The starting design is a 74-residue minibinder with three helices, set against a bacterial ABM domain-containing protein.

Target sequence: MFVVLYRWSLIHGAEESFVSAWQEVTKYFLDNFDSLGSRLHKGDDGIWYAYAQWKSAEQRNFAAENSPDLEDVFKQMRNATKERYSEIVLDIHSDLLKRGNLD

Starting binder sequence: QSEAERAAEAAVARARRLLREKRQQRQQRQQQQGQQLTQEQQQEEDENMLWRVFSFGGGFSNAFIERQVRELLQ

The two are predicted to dock like this:
């Protein structure tokens, strides 16, 4: 399992545009490349974080290399981004989250 | 050589291969359809593809991507 945290600061006022593009990208990877899913967060520090899981780093890289259909939505995502920071790769050492959405 | 440096070198090598493949496909398309992109349009397509690939693959910062894209398109 490959666990990663992505981080961005966004252009003021472009948050809805970023979230829309991020959703489209994430659904595309879920539907076409067996992504294990992701959750997008706005941090109280003003940075946006996406926690993502993939079966492997190689599978994530393969999806990135084989997604030309995402060109326009990536431009939208990039245009809404003020700065992109390097990813943080995470190792799960303990997992005590409750399973599933109980809503 | 650190693991991060090895990963970055591998990502650049994959991007260089993808760039060659994209240029080859574009040349074939233009020959078959008789359509010609300007040099500026071709560079824009290549730049957009490279930014997307580095952004989605490897999770690199803007500074790293800008440098690698500049070097690959030289």
């Amino acid at each position: 399992m490959f666990v990663v945290l992505y981080r961005w600061s966004l252009i003021h006022g472009a948050e809805e545009s970023f979230v829309s593009a991020w959703q489209e990208v994430t659904k595309y990877f879920l539907d076409n490349f067996d992504s294990l899913g992701s959750r997008l967060h706005k941090g109280d520090d003003g940075i946006w974080y996406a926690y993502a899981q993939w079966k492997s780093a190689e599978q994530r890289n393969f999806a990135a290399e084989n997604s030309p259909d995402l060109e326009d939505v990536f431009k939208q995502m990039r245009n809404a981004t003020k700065e992109r920071y390097s990813e943080i790769v995470l190792d799960i050492h303990s997992d005590l989250l409750k399973r599933g959405n109980l809503d | 050589q650190s693991e991060a440096e090895r990963a970055a070198e591998a990502a650049v090598a994959r991007a260089r291969r993808l760039l060659r493949e994209k240029r080859q496909q574009r040349q074939q398309r233009q020959q078959q359809q008789g359509q010609q992109l300007t040099q500026e349009q071709q560079q824009e397509e290549d730049e957009n593809m490279l930014w997307r690939v580095f952004s989605f693959g490897g999770g690199f910062s803007n500074a790293f991507i800008e440098r690698q894209v500049r070097e690959l398109l030289q």

The binder's second helix lays Trp51, Arg52 and Phe56 across a largely nonpolar patch around target Phe74. Its first helix reaches target Glu65 through Arg14, Arg17 and Leu18, while Gly59 and Asn62 form backbone hydrogen bonds with target Glu87 and Arg84, respectively. Every structure and outcome described here is computed, not measured. Each step edits the best design so far, called the reference, which is initially the starting design.

## Step 1: Position 56

Changing phenylalanine 56 to proline, in the second helix, is strongly disfavored by the calculation. Phe56 rests against target Val25, Phe29, Ala64, Leu70 and Phe74, whereas the proline variant cannot be placed reliably. Proline removes the aromatic ring and a backbone hydrogen-bond donor, so both packing and helix probably suffer.

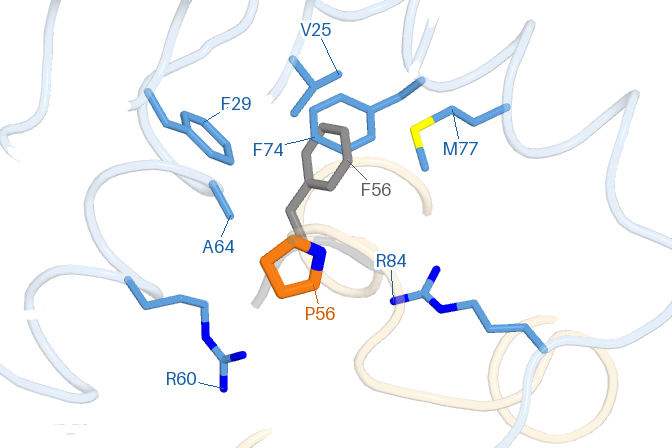
Phenylalanine 56 to proline near target Val25, Phe29 and Phe74, with the old side chain gray, the new one orange and target residues blue. Dashes in these pictures mark polar contacts in a single prediction; the description keeps to bonds found in a majority of the models.

## Step 2: Positions 59 and 60

The calculation disfavors glycine 59 to tyrosine combined with phenylalanine 60 to glutamate, both in a loop. Tyr59 trades the backbone bond to target Glu87 for a hydrogen bond and packing with target Glu65. Phe60 grazes target Arg84, but Glu60 finds no lasting partner. Either edit could be responsible.

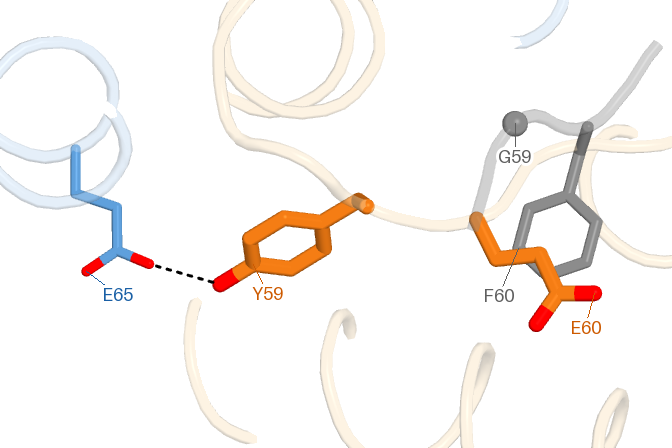
Glycine 59 to tyrosine and phenylalanine 60 to glutamate with target Glu65, the old binder overlaid on the new pose.

## Step 3: Position 56

Phenylalanine 56 to arginine is strongly disfavored. The binder shifts, and Arg56 hydrogen-bonds to target Asn61 and forms a salt bridge with target Glu65, close to the like charge of target Arg60. These polar contacts apparently cannot replace the ring's packing against target Val25, Phe29 and Phe74.

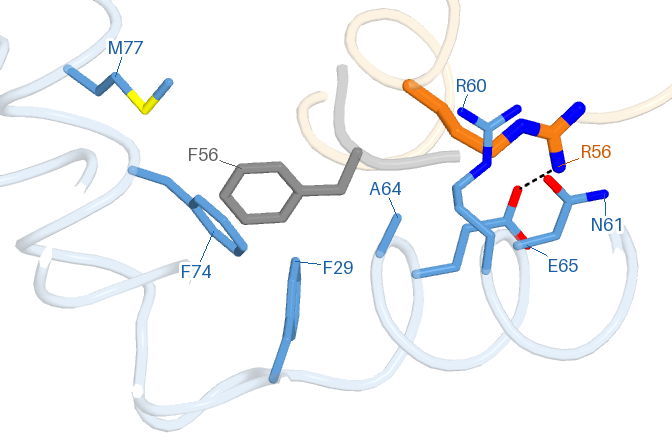
Phenylalanine 56 to arginine among target Phe29, Arg60, Asn61, Glu65 and Phe74.

## Step 4: Positions 45 and 66

Together, glutamate 45 to glutamine in the second helix and glutamate 66 to arginine in the third are disfavored. Neither glutamate contacts the target steadily, nor does Arg66, and Gln45 only brushes target Glu71. Binder Trp51 loses its packing with target Phe74, but the edited residues' own contacts offer no explanation.

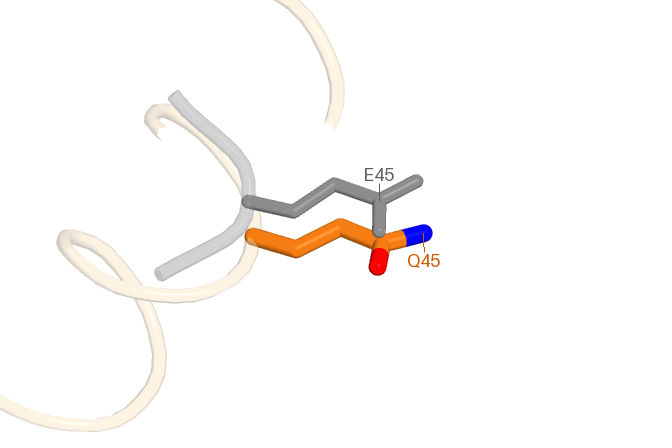
Glutamate 45 to glutamine, with no target residue near enough to draw.

## Step 5: Position 14

Arginine 14 to histidine, in the first helix, is heavily disfavored by the calculation. Arg14 lies against target Asn61 and forms a salt bridge with target Glu65. His14 still touches and hydrogen-bonds to Glu65, but a shorter, mostly neutral side chain is probably a poorer partner for that carboxylate.

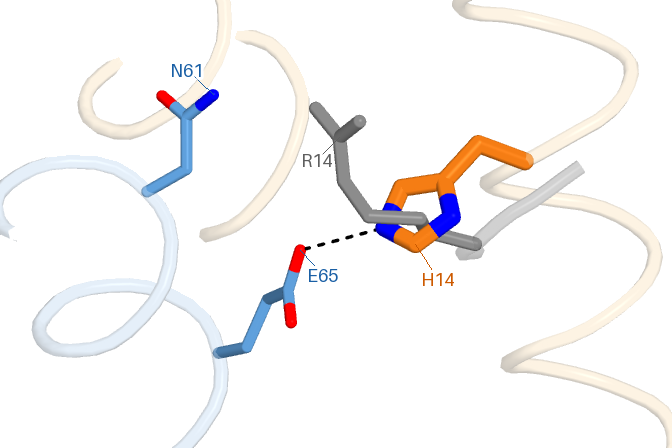
Arginine 14 to histidine beside target Asn61 and Glu65.

## Step 6: Position 53

The calculation strongly disfavors valine 53 to alanine in the second helix. Val53 makes only glancing contact with target Ala64 and Glu65. With alanine that contact disappears and the pose shifts, parting binder Trp51 from target Phe74. The valine may brace the binder's own structure.

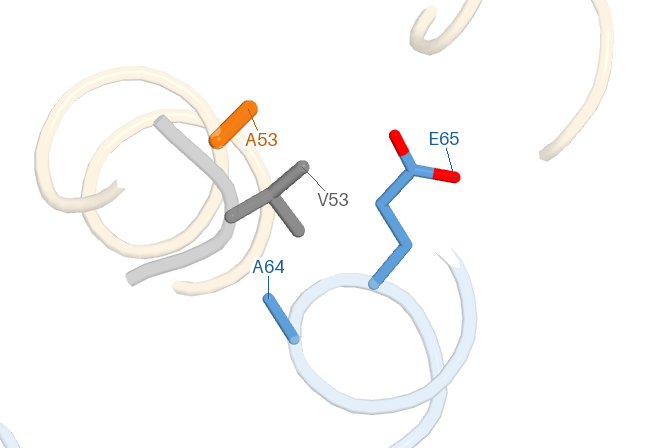
Valine 53 to alanine near target Ala64 and Glu65.

## Step 7: Position 52

Arginine 52 to methionine, in the second helix, is favored by the calculation and gives the new reference. Arg52 hydrogen-bonds to target Ala64 and Ser67 and forms a salt bridge with target Glu71. Met52 gives these up but keeps the packing against target Leu70, Glu71 and Phe74, plausibly covering the patch without the cost of burying a charge.

Binder Lys22 now pairs with target Glu71, and binder Glu47 with target Arg78. The bridge from binder Arg17 to target Glu65 is lost, so it appears dispensable.

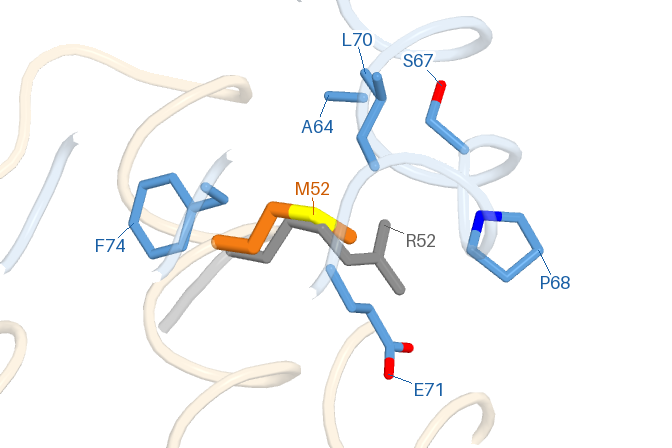
Arginine 52 to methionine among target Ala64, Ser67, Leu70, Glu71 and Phe74.

## Step 8: Position 60

In the loop, phenylalanine 60 to isoleucine is strongly disfavored. The residue's backbone hydrogen bond moves from target Arg84 to Ser86, and binder Phe56 exchanges target Ala64 for Tyr6. Isoleucine branches close to the backbone, which may alter how the loop meets the target strand.

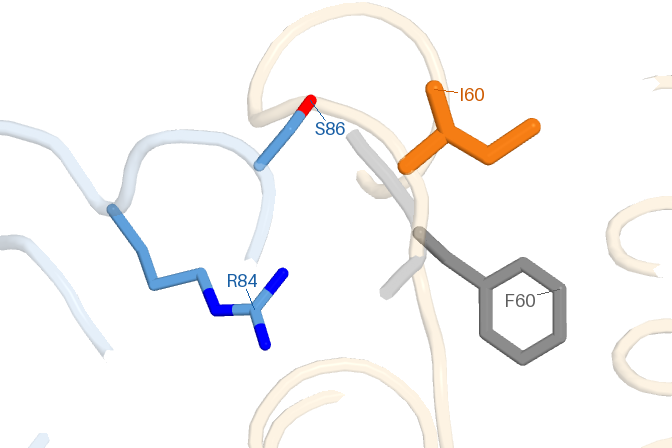
Phenylalanine 60 to isoleucine beside target Arg84 and Ser86.

## Step 9: Positions 47 and 60

The calculation favors glutamate 47 to methionine, in the second helix, together with phenylalanine 60 to histidine. Both carry forward, alongside Met52, into the new reference. Met47 gives up the salt bridge with target Arg78 and only skims that residue, while His60 preserves the backbone bond to target Arg84. The contacts neither explain the gain nor assign it to one edit.

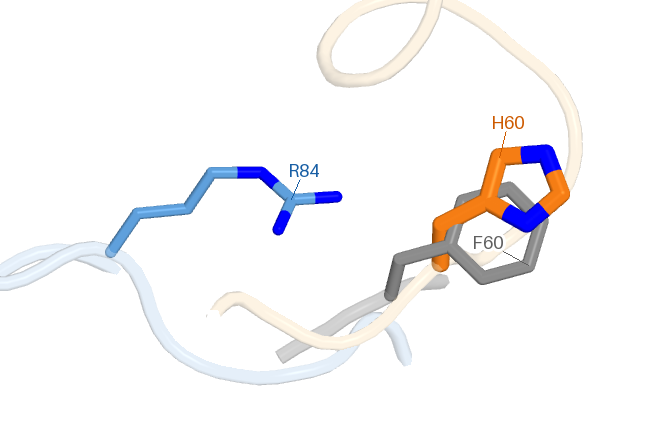
Phenylalanine 60 to histidine beside target Arg84.

## Step 10: Position 62

Asparagine 62 to glutamate, in the third helix, is sharply disfavored. Asn62 hydrogen-bonds to both the backbone and side chain of target Arg84, whereas Glu62 merely brushes target Glu83 and Arg84. An opposite charge does not guarantee a salt bridge, and the shorter amide, which both donates and accepts hydrogen bonds, seems to fit better.

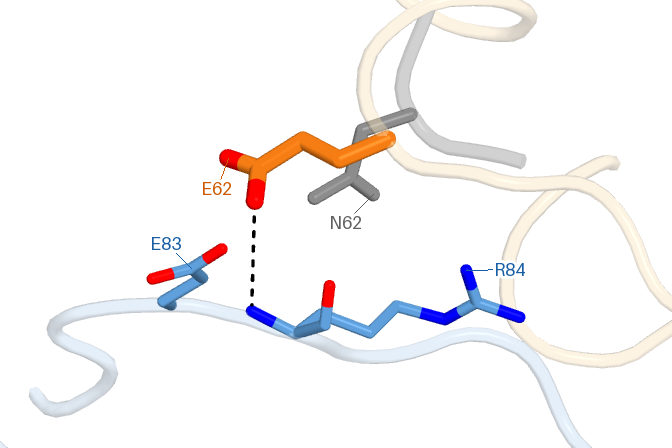
Asparagine 62 to glutamate near target Glu83 and Arg84.

## Step 11: Positions 51 and 58

Pairing tryptophan 51 to phenylalanine, in the second helix, with glycine 58 to lysine, in the loop, is strongly disfavored. Trp51 spans target Phe74 and Arg78, but the smaller ring reaches only Arg78. Lys58 loses glycine's backbone bond to target Asn61 and lies loosely by target Ser86, Glu87 and Val89. Reduced packing, a stiffer loop or both could be the cause.

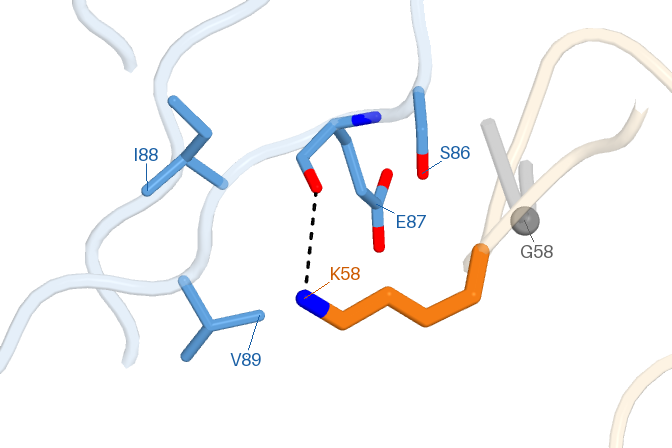
Glycine 58 to lysine near target Ser86, Glu87 and Val89, the old binder overlaid on the new pose.

## Step 12: Positions 49 and 60

The calculation strongly disfavors methionine 49 to tyrosine, in the second helix, with histidine 60 to phenylalanine. Tyr49 lies against target Glu71 as methionine does, and Phe60 keeps the backbone bond to target Arg84. Binder Glu45 comes close to target Glu71, a possible repulsion, but neither edit can be singled out.

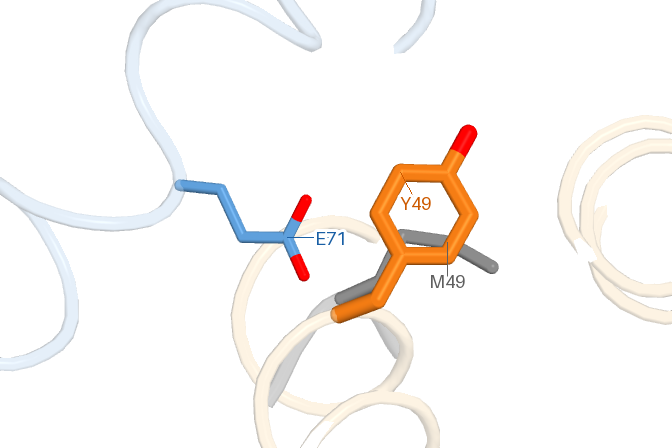
Methionine 49 to tyrosine beside target Glu71.

## Step 13: Position 49

On its own, methionine 49 to leucine is disfavored. Leucine also rests on target Glu71, while binder Phe56 gains contact with target Leu70 and binder Leu18 leaves target Glu65. Methionine's flexible, unbranched chain may fit best here, though the contacts give little evidence why.

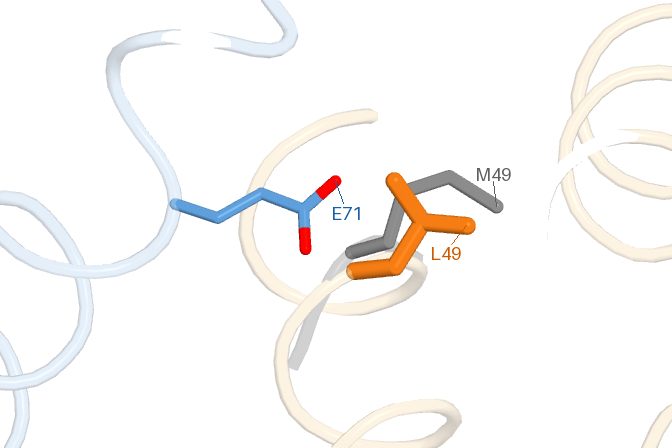
Methionine 49 to leucine beside target Glu71.

## Step 14: Positions 48 and 52

Asparagine 48 to aspartate with methionine 52 to arginine, both in the second helix, is strongly disfavored by the calculation. Asp48 trades a hydrogen bond to the backbone of target Glu71 for salt bridges with target Lys75 and Arg78. Arg52 pairs with target Glu71, which loses binder Lys22, and binder Trp51 leaves target Phe74. The result agrees with step 7, although the aspartate may contribute.

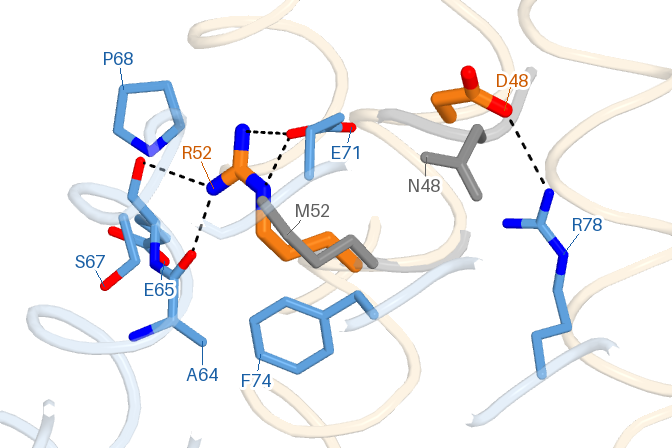
Methionine 52 to arginine and asparagine 48 to aspartate among target Glu71, Phe74 and Arg78.

## Step 15: Position 65

The calculation heavily disfavors isoleucine 65 to phenylalanine in the third helix. Ile65 lightly touches target Arg84, while Phe65 has no persistent target contact. Binder Met52 loses its packing with target Leu70 and Glu71, suggesting that the bulkier ring disturbs the neighboring helix.

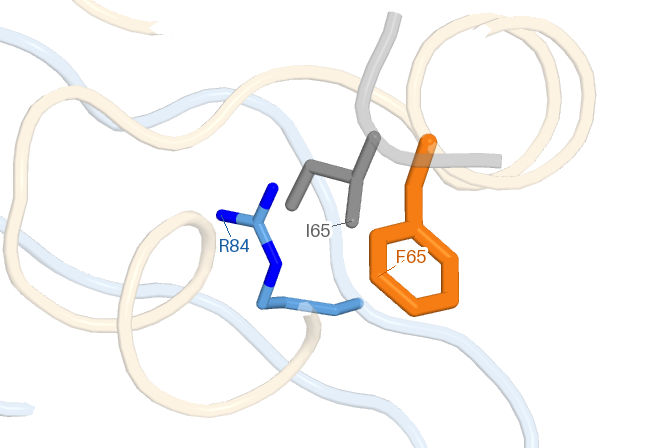
Isoleucine 65 to phenylalanine near target Arg84.

## Step 16: Positions 18 and 44

Leucine 18 to histidine, in the first helix, with glutamate 44 to lysine, in the second, is strongly disfavored. His18 keeps leucine's contact with target Glu65 and adds a hydrogen bond to its backbone. Lys44 loses the salt bridge that Glu44 makes with target Lys75 in the reference. The charge reversal is a plausible cause, but it is not tested alone.

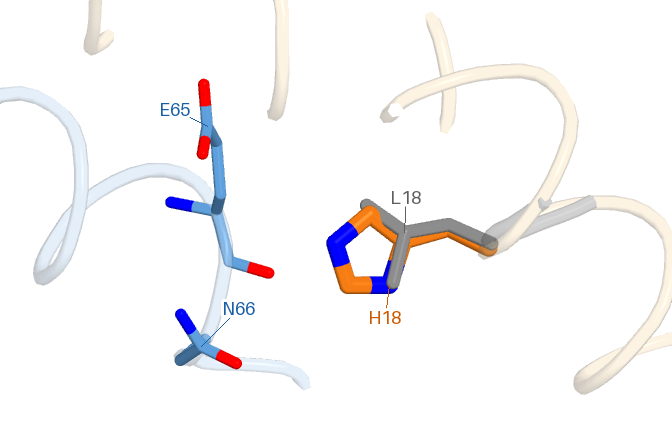
Leucine 18 to histidine beside target Glu65 and Asn66.

## What this target wants

The best design comes from step 9. It carries Met47, Met52 and His60, and its interface is predicted with confidence.

Final binder sequence: QSEAERAAEAAVARARRLLREKRQQRQQRQQQQGQQLTQEQQQEEDMNMLWMVFSFGGGHSNAFIERQVRELLQ

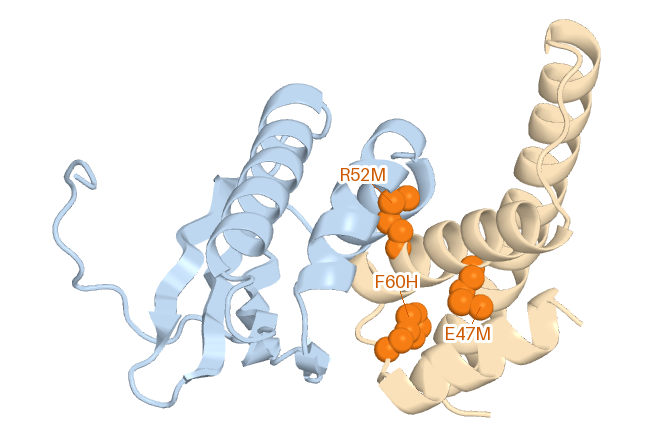
The final complex, with the target pale blue, the binder pale orange and side chains that differ from the start as orange spheres.

The predictions favor a nonpolar center around target Phe74: an aromatic ring at binder position 56 reaching target Val25 and Phe29, and methionine rather than arginine at 52. The best design also keeps tryptophan at 51, spanning target Phe74 and Arg78, and methionine at 49, against target Glu71.

Around that center, they favor specific polar partners, with binder Arg14 facing target Glu65 and binder Asn62 bonding to target Arg84. Binder Lys22 and Glu44 complement target Glu71 and Lys75, while the binder's Gly58, Gly59 and His60 supply backbone hydrogen bonds, although these residues' individual contributions are not isolated.

The predictions argue against proline or arginine at binder position 56, isoleucine at 60 and glutamate at 62. They also discourage shrinking the binder's Val53 or enlarging its Ile65, even though both hardly touch the target.